Designing a minibinder against a sigma-70 region 2 protein

The target is an RNA polymerase sigma-70 region 2 domain-containing protein from unclassified Bacillota, and the sequence shown may be just one domain of it.

Target sequence: MKLEERVAEATNDKKLKNDLIGEYQNFILAAISKTLKRSVTTSDDEYIIAMMAFGDAIDGYNENKGNFLGFAKTVIRNRIIDSIRREAKHNSVPFSALEKENSDGETIEF

Starting binder, 84 residues: LTYEQLRGMFDGIEDPRLERRVKRAFDRIRRLDRSGRIDEAISEAEALIRELEEIYRRKPENSVLFSIFQMQALLRMLRRKAAQ

In silico complex, binder last:
């Protein structure tokens, strides 16, 4: 069965999705390593982020997006970059963090 | 990484009783952490990891392996918090 057909089946089957993620562990690690320009292992937080990204790529894939692995690599790269940006944001007191407490409903009672 | 993101990754465990048990244990760890009981949350996370490792050894299943990875990531987060 072609990879793209397996991806389509996995969108509705969490076990099949997890089996695909497990099969492509080395691809996922390589995509992270290329993005960060350093080696990584399954013990790194980036691996968890990339696993979720690969799963989201499975859910979001269609034939209009080219081949699946190319699409998945892009999704992984973007998610890793977003994670770096969020961590940089936590090294300062962002305006949105202060506003979040006020808008969370924790300060608004009815 | 958030608790909500990590919790969603426990889906797909073949045995629905195990899946429910893992999710309940995860939710208990979250409540302990949010209540400031970080050392108890760490102990619970360590215990769940050991149990999942034994289950995986008896019947390898990727969904269980991923639950182990997710719990190890949670444990790292909890330990960093406790060290502050």
């Amino acid at each position: 069965m072609k990879l793209e057909e397996r991806v389509a089946e996995a969108t509705n089957d969490k076990k099949l999705k997890n089996d695909l993620i497990g099969e492509y562990q080395n691809f996922i690690l390589a995509a992270i390593s290329k993005t960060l320009k350093r080696s990584v292992t399954t013990s790194d937080d980036e691996y968890i982020i990339a696993m979720m990204a690969f799963g989201d790529a499975i859910d979001g894939y269609n034939e209009n997006k080219g081949n699946f692995l190319g699409f998945a690599k892009t999704v992984i790269r973007n998610r890793i970059i977003d994670s770096i940006r969020r961590e940089a944001k936590h090294n300062s007191v962002p305006f949105s963090a202060l506003e979040k407490e006020n808008s969370d409903g924790e300060t608004i009672e009815f | 990484l958030t608790y909500e993101q990590l919790r969603g990754m426990f889906d797909g465990i073949e045995d629905p009783r195990l899946e429910r048990r893992v999710k309940r244990a995860f939710d208990r760890i979250r409540r302990l952490d949010r209540s400031g009981r970080i050392d108890e949350a760490i102990s619970e996370a360590e215990a769940l990891i050991r149990e999942l490792e034994e289950i995986y050894r008896r019947k390898p299943e990727n969904s269980v392996l991923f639950s182990i990875f997710q719990m190890q990531a949670l444990l790292r987060m909890l330990r960093r918090k406790a060290a502050q």

The target's site comprises a largely polar helical stretch from Lys14 to Gln25, a loop from Thr42 to Asp44, and a second helical stretch carrying acidic Asp45 and the hydrophobic side chains of Tyr47, Ile48, Ile49, Met51 and Met52. The binder meets it mainly with helices 1 and 4.

All structures and effects of sequence changes here are inferred from computer predictions, not measured. Each variant makes one or more replacements in the reference, meaning the best binder so far, and is compared with it.

1. Problem: What does Asp11Glu/Arg76His, in helices 1 and 4, do? Solution: Predicted affinity decreases sharply. Glu11 keeps the contacts of Asp11, including the salt bridge to target Lys14. Arg76, however, forms a salt bridge with target Asp45 and a hydrogen bond to the backbone of target Ser43, while the shorter, mostly neutral histidine only grazes both. That loss is the likelier cause.

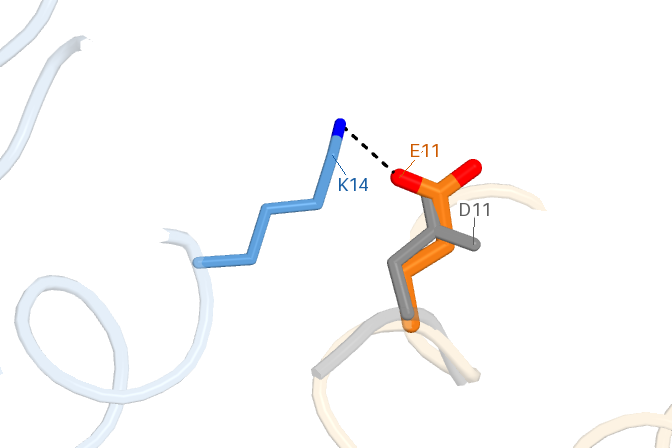
Asp11Glu beside target Lys14, with the old side chain gray, the new one orange and the target blue. These views use one predicted model apiece and draw its polar contacts as dashes; some don't hold up in repeat predictions, and the text doesn't count them.

2. Problem: How does Arg76Lys/Arg80Tyr, both in helix 4, fare? Solution: It is predicted to bind far worse. Lys76 still pairs with target Asp45 but lacks the hydrogen bond to target Ser43. Tyr80 gives up the second salt bridge to Asp45, and the binder shifts. A lone lysine appears unable to stand in for the two arginines.

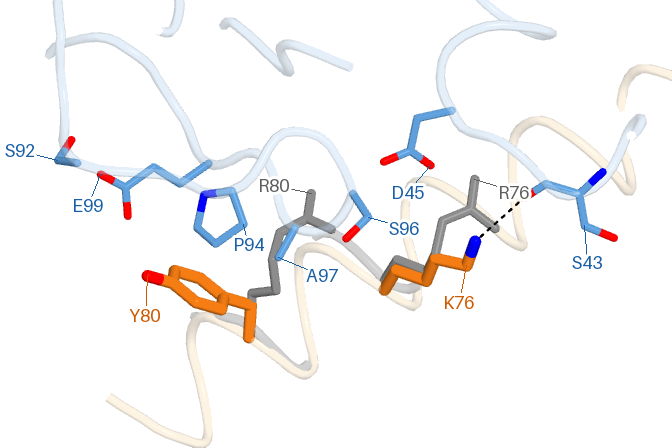
Arg76Lys/Arg80Tyr near target Ser43 and Asp45, with the old binder overlaid on the new pose.

3. Problem: What follows from Phe26Tyr/Phe69Ile, in helices 2 and 4? Solution: The predicted effect is negative. Phe69 rests against target Thr42 and Tyr47, whereas isoleucine keeps only Tyr47. Tyr26 merely brushes target Ile108. The binder moves and its N-terminus gains contacts with target Glu106, Ile108 and Phe110, which apparently fail to compensate.

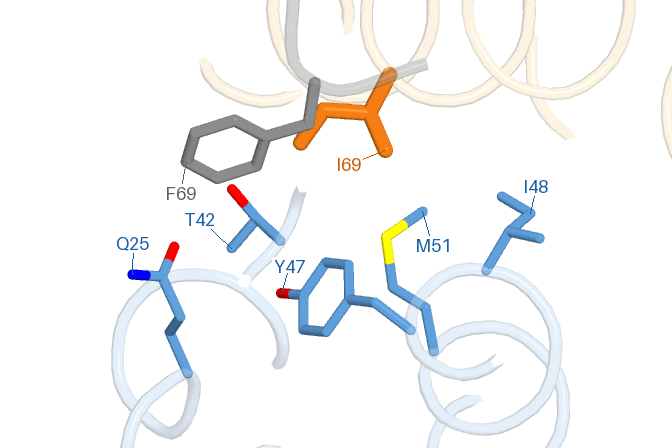
Phe69Ile among target Thr42, Tyr47, Ile48 and Met51.

4. Problem: What is the effect of Phe66Asp in helix 4? Solution: Predicted affinity falls steeply. The phenylalanine ring lies against target Asn18, Ile21, Gly22 and Met51, spanning both helical stretches. With aspartate, the binder cannot be placed reliably, probably because a small, charged group suits this partly hydrophobic surface poorly.

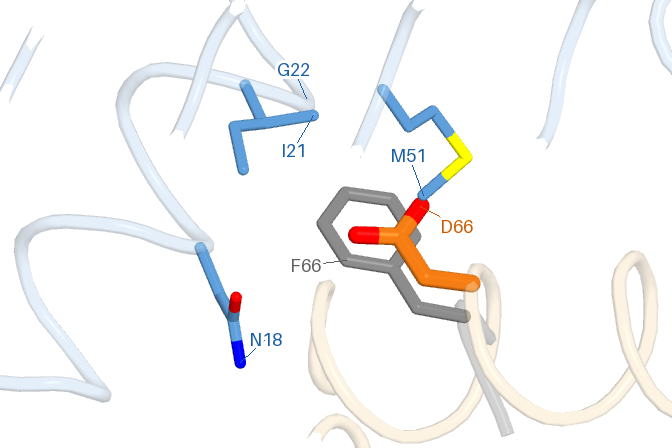
Phe66Asp overlaid on the earlier pose, with target Asn18, Ile21, Gly22 and Met51.

5. Problem: How does Ser63Thr, in helix 4, compare with the reference? Solution: This variant is predicted to bind worse. Both side chains carry a hydroxyl, and both residues hydrogen-bond to target Asn18, so the contacts do not explain the decrease.

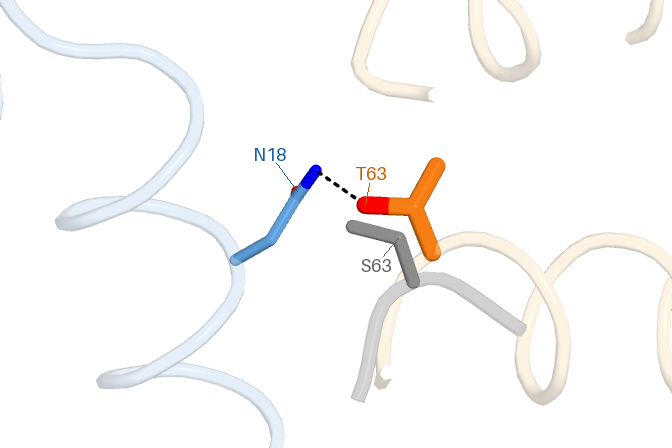
Ser63Thr beside target Asn18.

6. Problem: What happens with Ala73Lys/Arg76His in helix 4? Solution: The predicted effect is strongly negative. Ala73 sits lightly against target Asp45 and Ile48, one turn from Arg76. The variant has no dependable docking arrangement. Crowding by lysine, loss of the arginine's bonds, or both could be responsible.

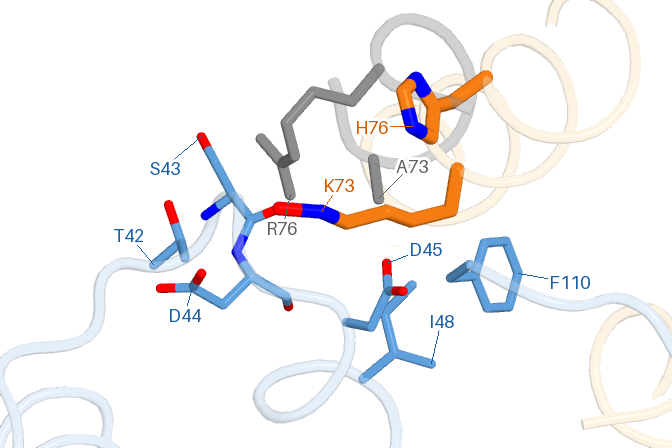
Ala73Lys/Arg76His near target Ser43, Asp45 and Ile48.

7. Problem: What does Leu6Phe/Arg76Tyr, in helices 1 and 4, bring? Solution: Predicted affinity decreases greatly, and the binder's placement becomes uncertain. A bulkier ring replaces a leucine that only skims target Ile48, while tyrosine removes a positive charge facing target Asp45. This variant cannot separate the two effects.

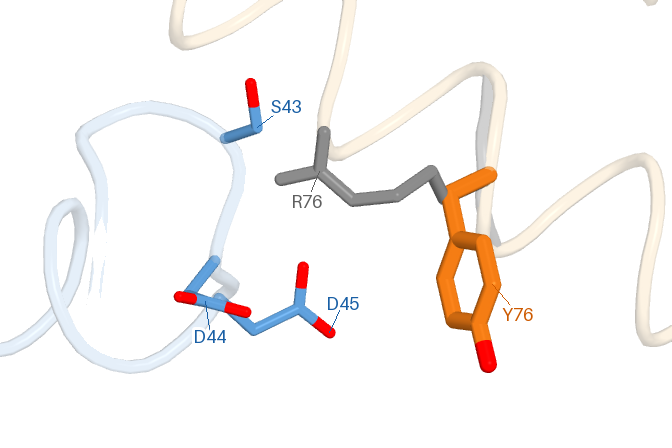
Arg76Tyr overlaid on the earlier pose, with target Ser43, Asp44 and Asp45.

8. Problem: How does Ser63Asn in helix 4 turn out? Solution: It is predicted to bind much worse. Serine's hydrogen bond to target Asn18 gives way to a marginal contact. Since threonine also does worse despite keeping the bond, small size may matter here as well.

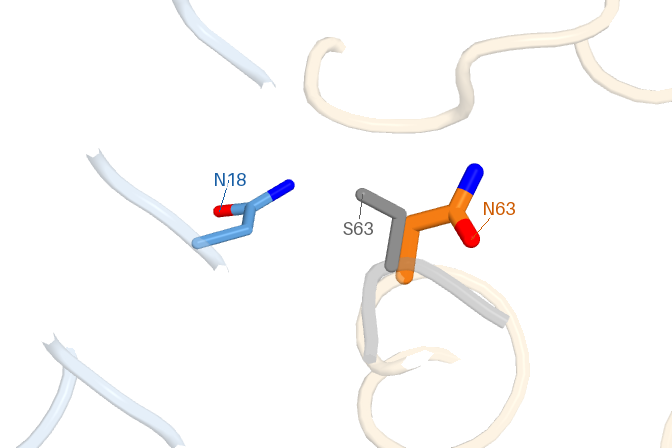
Ser63Asn beside target Asn18.

9. Problem: What comes of Asn62Arg/Phe66Met/Arg80Lys, along helix 4? Solution: There is a large negative predicted effect. The replacements alter residues that hydrogen-bond to target Asp19, cover target Ile21 and Met51, and pair with target Asp45, respectively. No trustworthy pose emerges, and no single replacement can be blamed.

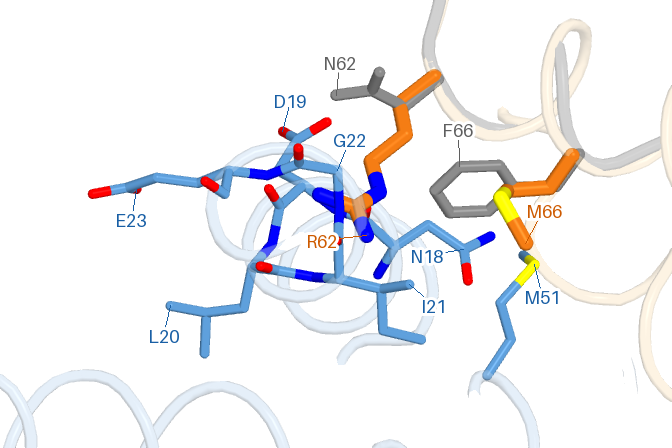
Asn62Arg/Phe66Met overlaid on the earlier pose, near target Asp19, Ile21 and Met51.

10. Problem: What does Arg76Tyr do alone? Solution: Predicted affinity decreases. Tyrosine makes neither the salt bridge to target Asp45 nor the hydrogen bond to target Ser43. The binder shifts, rearranging its distant contacts with target Lys14 and Asn18. The decrease is milder than in variant 7, suggesting that Leu6Phe adds a cost there.

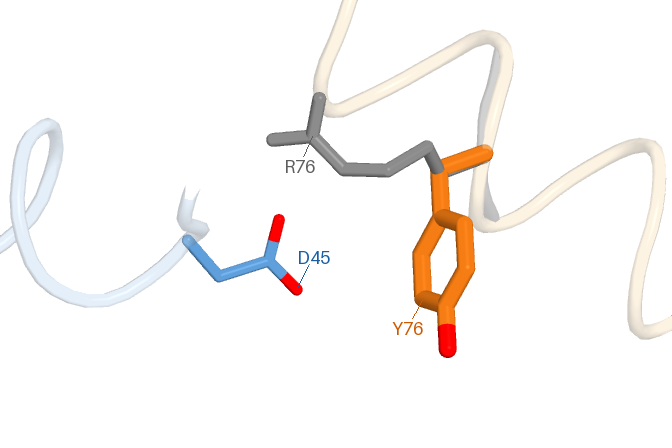
Arg76Tyr beside target Asp45, with the old binder overlaid on the new pose.

11. Problem: How does Leu65Lys/Phe66Met, in helix 4, fare? Solution: It is predicted to bind better and becomes the reference. Leu65 has no lasting target contact, but the long, polar lysine hydrogen-bonds to target Gln25. Met66 keeps the packing against target Asn18, Ile21 and Met51, losing Gly22. Binder Ser63, Ala73 and Arg76 also gain packing. The new hydrogen bond plausibly helps, though neither replacement is tested alone.

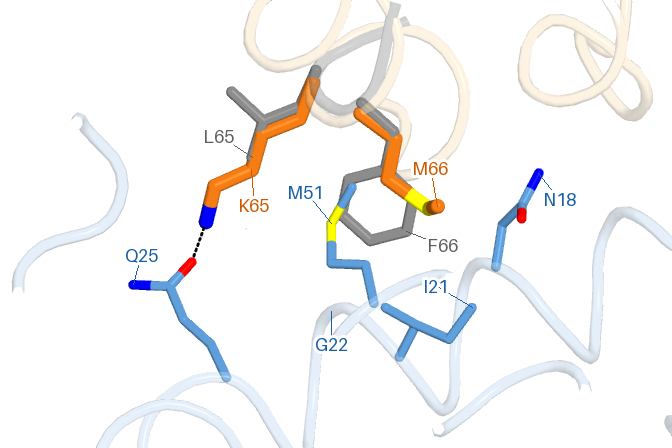
Leu65Lys/Phe66Met with target Asn18, Ile21, Gln25 and Met51.

12. Problem: What follows from Met66Phe/Phe69Leu in helix 4? Solution: Predicted affinity is essentially unchanged, so the reference stays. Phe66 regains target Gly22, while Leu69 keeps target Tyr47 but lets go of Thr42 and Met51. Binder Ser63 and Ala73 lose packing too, and the gains and losses may cancel.

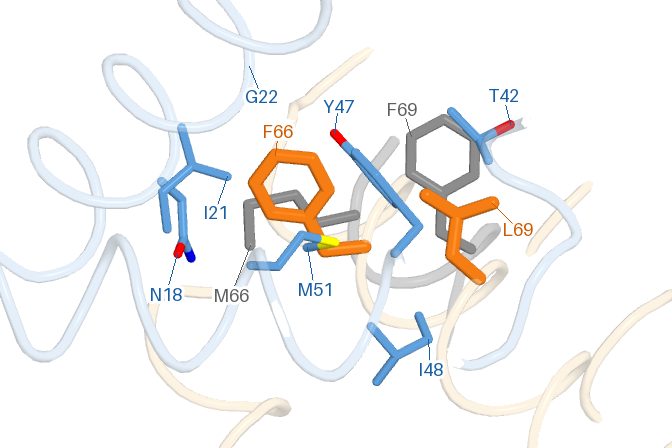
Met66Phe/Phe69Leu with target Gly22, Thr42, Tyr47 and Met51.

13. Problem: What is the effect of Gly12Ala in helix 1? Solution: Predicted affinity increases, and Ala12 is carried forward. Glycine hardly meets the target, whereas alanine makes a backbone hydrogen bond to target Asn18. Binder Glu14 also bonds to Asn18, as binder Asp11 and Ser63 release it, and both Asp11 and Glu14 gain contacts with target Lys14. Alanine's less flexible backbone may steady this arrangement.

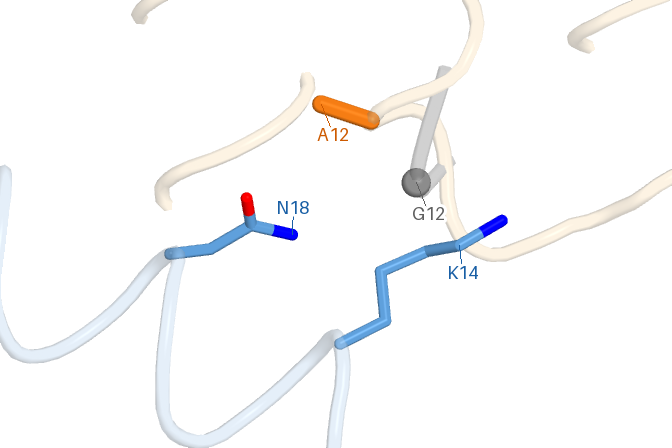
Gly12Ala near target Lys14 and Asn18, with the old binder overlaid on the new pose.

14. Problem: What happens with Leu1Trp/Tyr3Asn/Gln5Arg, at the N-terminus and in helix 1? Solution: The variant is predicted to bind far worse. Leu1 lies against target Asp45, Ile48 and Ile49, but tryptophan retains only Ile48. Position 3 has no stable contact either way. Arg5 keeps target Met52 and pairs with target Asp56, yet approaches the like-charged target Arg79. The binder moves, losing backbone hydrogen bonds at Asp11 and Ala12. Poorer packing and repulsion may both contribute.

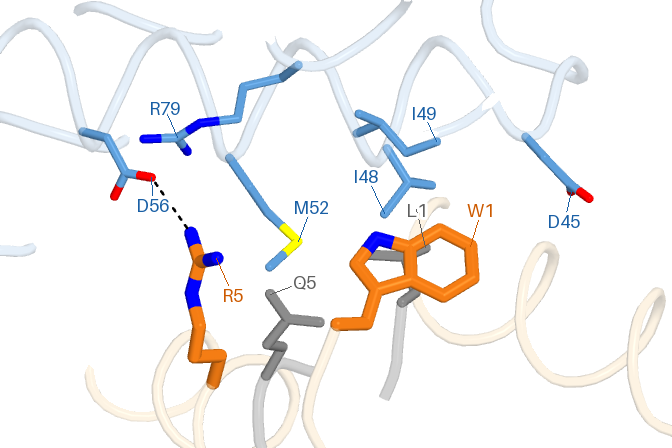
Leu1Trp/Gln5Arg near target Ile48, Met52, Asp56 and Arg79, with the old binder overlaid on the new pose.

15. Problem: What comes of Ile13Leu/Met66Phe/Phe69Leu, in the loop after helix 1 and in helix 4? Solution: The predicted effect is positive, and all three enter the reference. In a shifted pose, Leu13 makes a backbone hydrogen bond to target Lys14, which Ile13 only brushes. Phe66 adds target Gly22, and Leu69 holds target Thr42 and Tyr47 but not Met51. Binder Lys65 again bonds to target Gln25. The unchanged result in variant 12 points toward Leu13, although that variant also lacks Ala12.

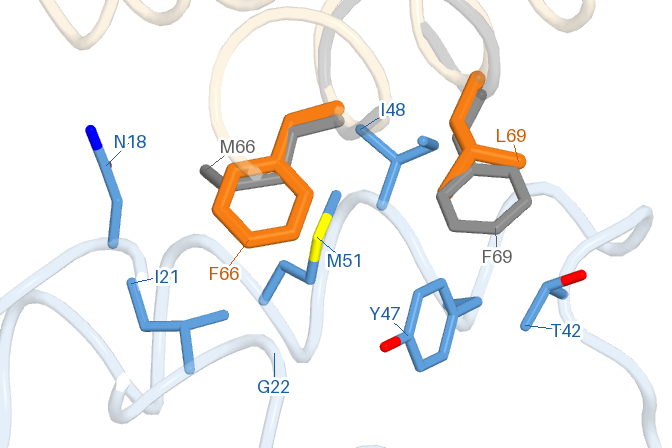
Met66Phe/Phe69Leu among target Ile21, Gly22, Thr42 and Tyr47.

16. Problem: How does Thr2Ser/Lys65Phe/Phe66Ile, near the N-terminus and in helix 4, turn out? Solution: Predicted affinity drops markedly. Neither residue at position 2 engages the target. The Phe65 side chain cannot hydrogen-bond to target Gln25, and Ile66 covers target Ile21 and Met51 but loses Asn18 and Gly22. These helix 4 losses are the probable cause.

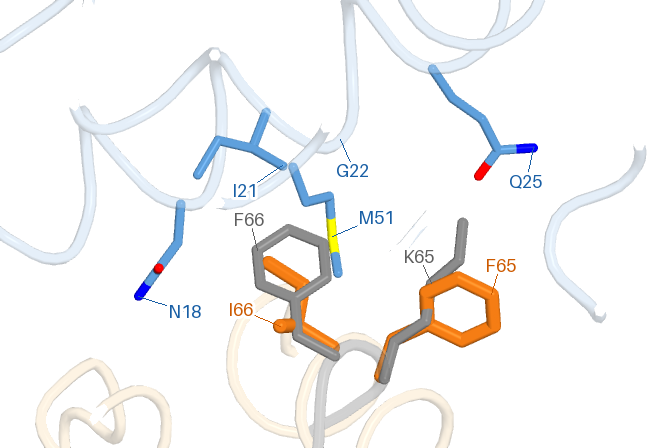
Lys65Phe/Phe66Ile with target Asn18, Ile21, Gly22, Gln25 and Met51.

17. Problem: What does Gln5Lys/Leu13Tyr, in helix 1 and the following loop, do? Solution: Its predicted effect is strongly negative. Lys5 still rests on target Met52 but brings positive charge near target Arg86. Tyr13 loses the backbone bond to target Lys14, and binder Glu14 disengages from target Lys14 and Asn18. Repulsion or a disturbed loop could account for the result.

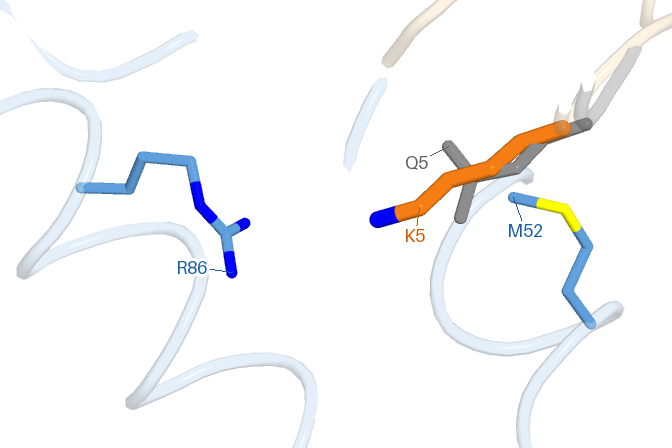
Gln5Lys near target Met52 and Arg86, with the old binder overlaid on the new pose.

18. Problem: How does Glu4Arg, in helix 1, compare with the reference? Solution: It is predicted to bind about equally well and is not kept. Although the pose changes, neither side chain contacts the target consistently, which may be why the charge reversal is tolerated.

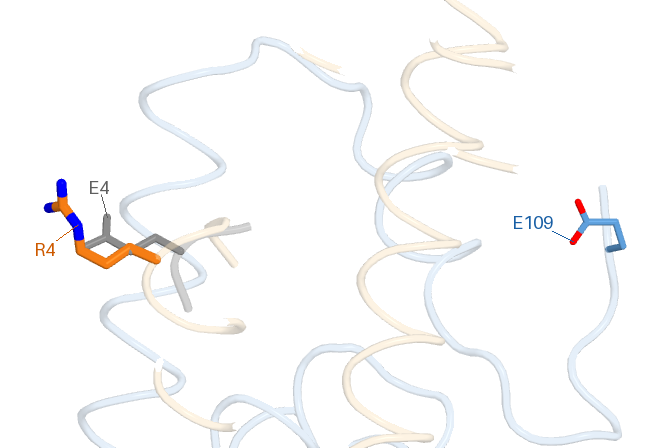
Glu4Arg with target Glu109.

The best design overall is variant 15, which carries Gly12Ala/Ile13Leu/Leu65Lys/Phe69Leu, with position 66 back at phenylalanine. It is predicted to bind far better than the start, and its interface is modelled with confidence.

Final sequence: LTYEQLRGMFDALEDPRLERRVKRAFDRIRRLDRSGRIDEAISEAEALIRELEEIYRRKPENSVKFSILQMQALLRMLRRKAAQ

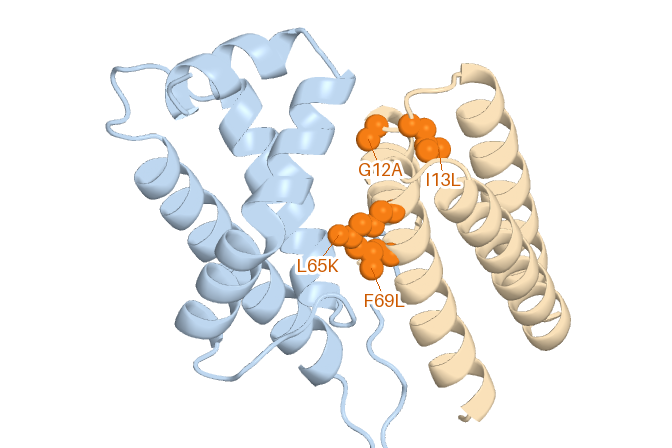
The final complex, with the target pale blue, the binder pale orange and the side chains that differ from the start as orange spheres.

On this target, the predictions favor a hydrophobic center flanked by polar contacts. Binder Leu1, Gln5 and Met9 cover the surface around target Ile48, Ile49, Met51 and Met52. Position 66 suits a large hydrophobic side chain against target Ile21 and Met51, either phenylalanine or, alongside Lys65, methionine. Position 69 accepts phenylalanine or leucine against target Thr42 and Tyr47.

At one edge, the predictions favor binder Arg76 and Arg80 facing target Asp45, with Arg76 also reaching the backbone of target Ser43. At the other, they favor binder Ala12 and Leu13 within a segment that hydrogen-bonds to target Lys14 and Asn18, supported by Asn62 toward target Asp19, a small serine at 63, and Lys65 toward target Gln25.

Single replacements argue against aspartate at binder position 66, tyrosine at 76, and threonine or asparagine at 63. Less certainly, because they appear only in combinations, the predictions also disfavor other replacements of the two arginines, isoleucine at 66 or 69, lysine at 73, aromatic rings at 1, 6, 13 or 65, and positive charge at 5, near the target's own arginines.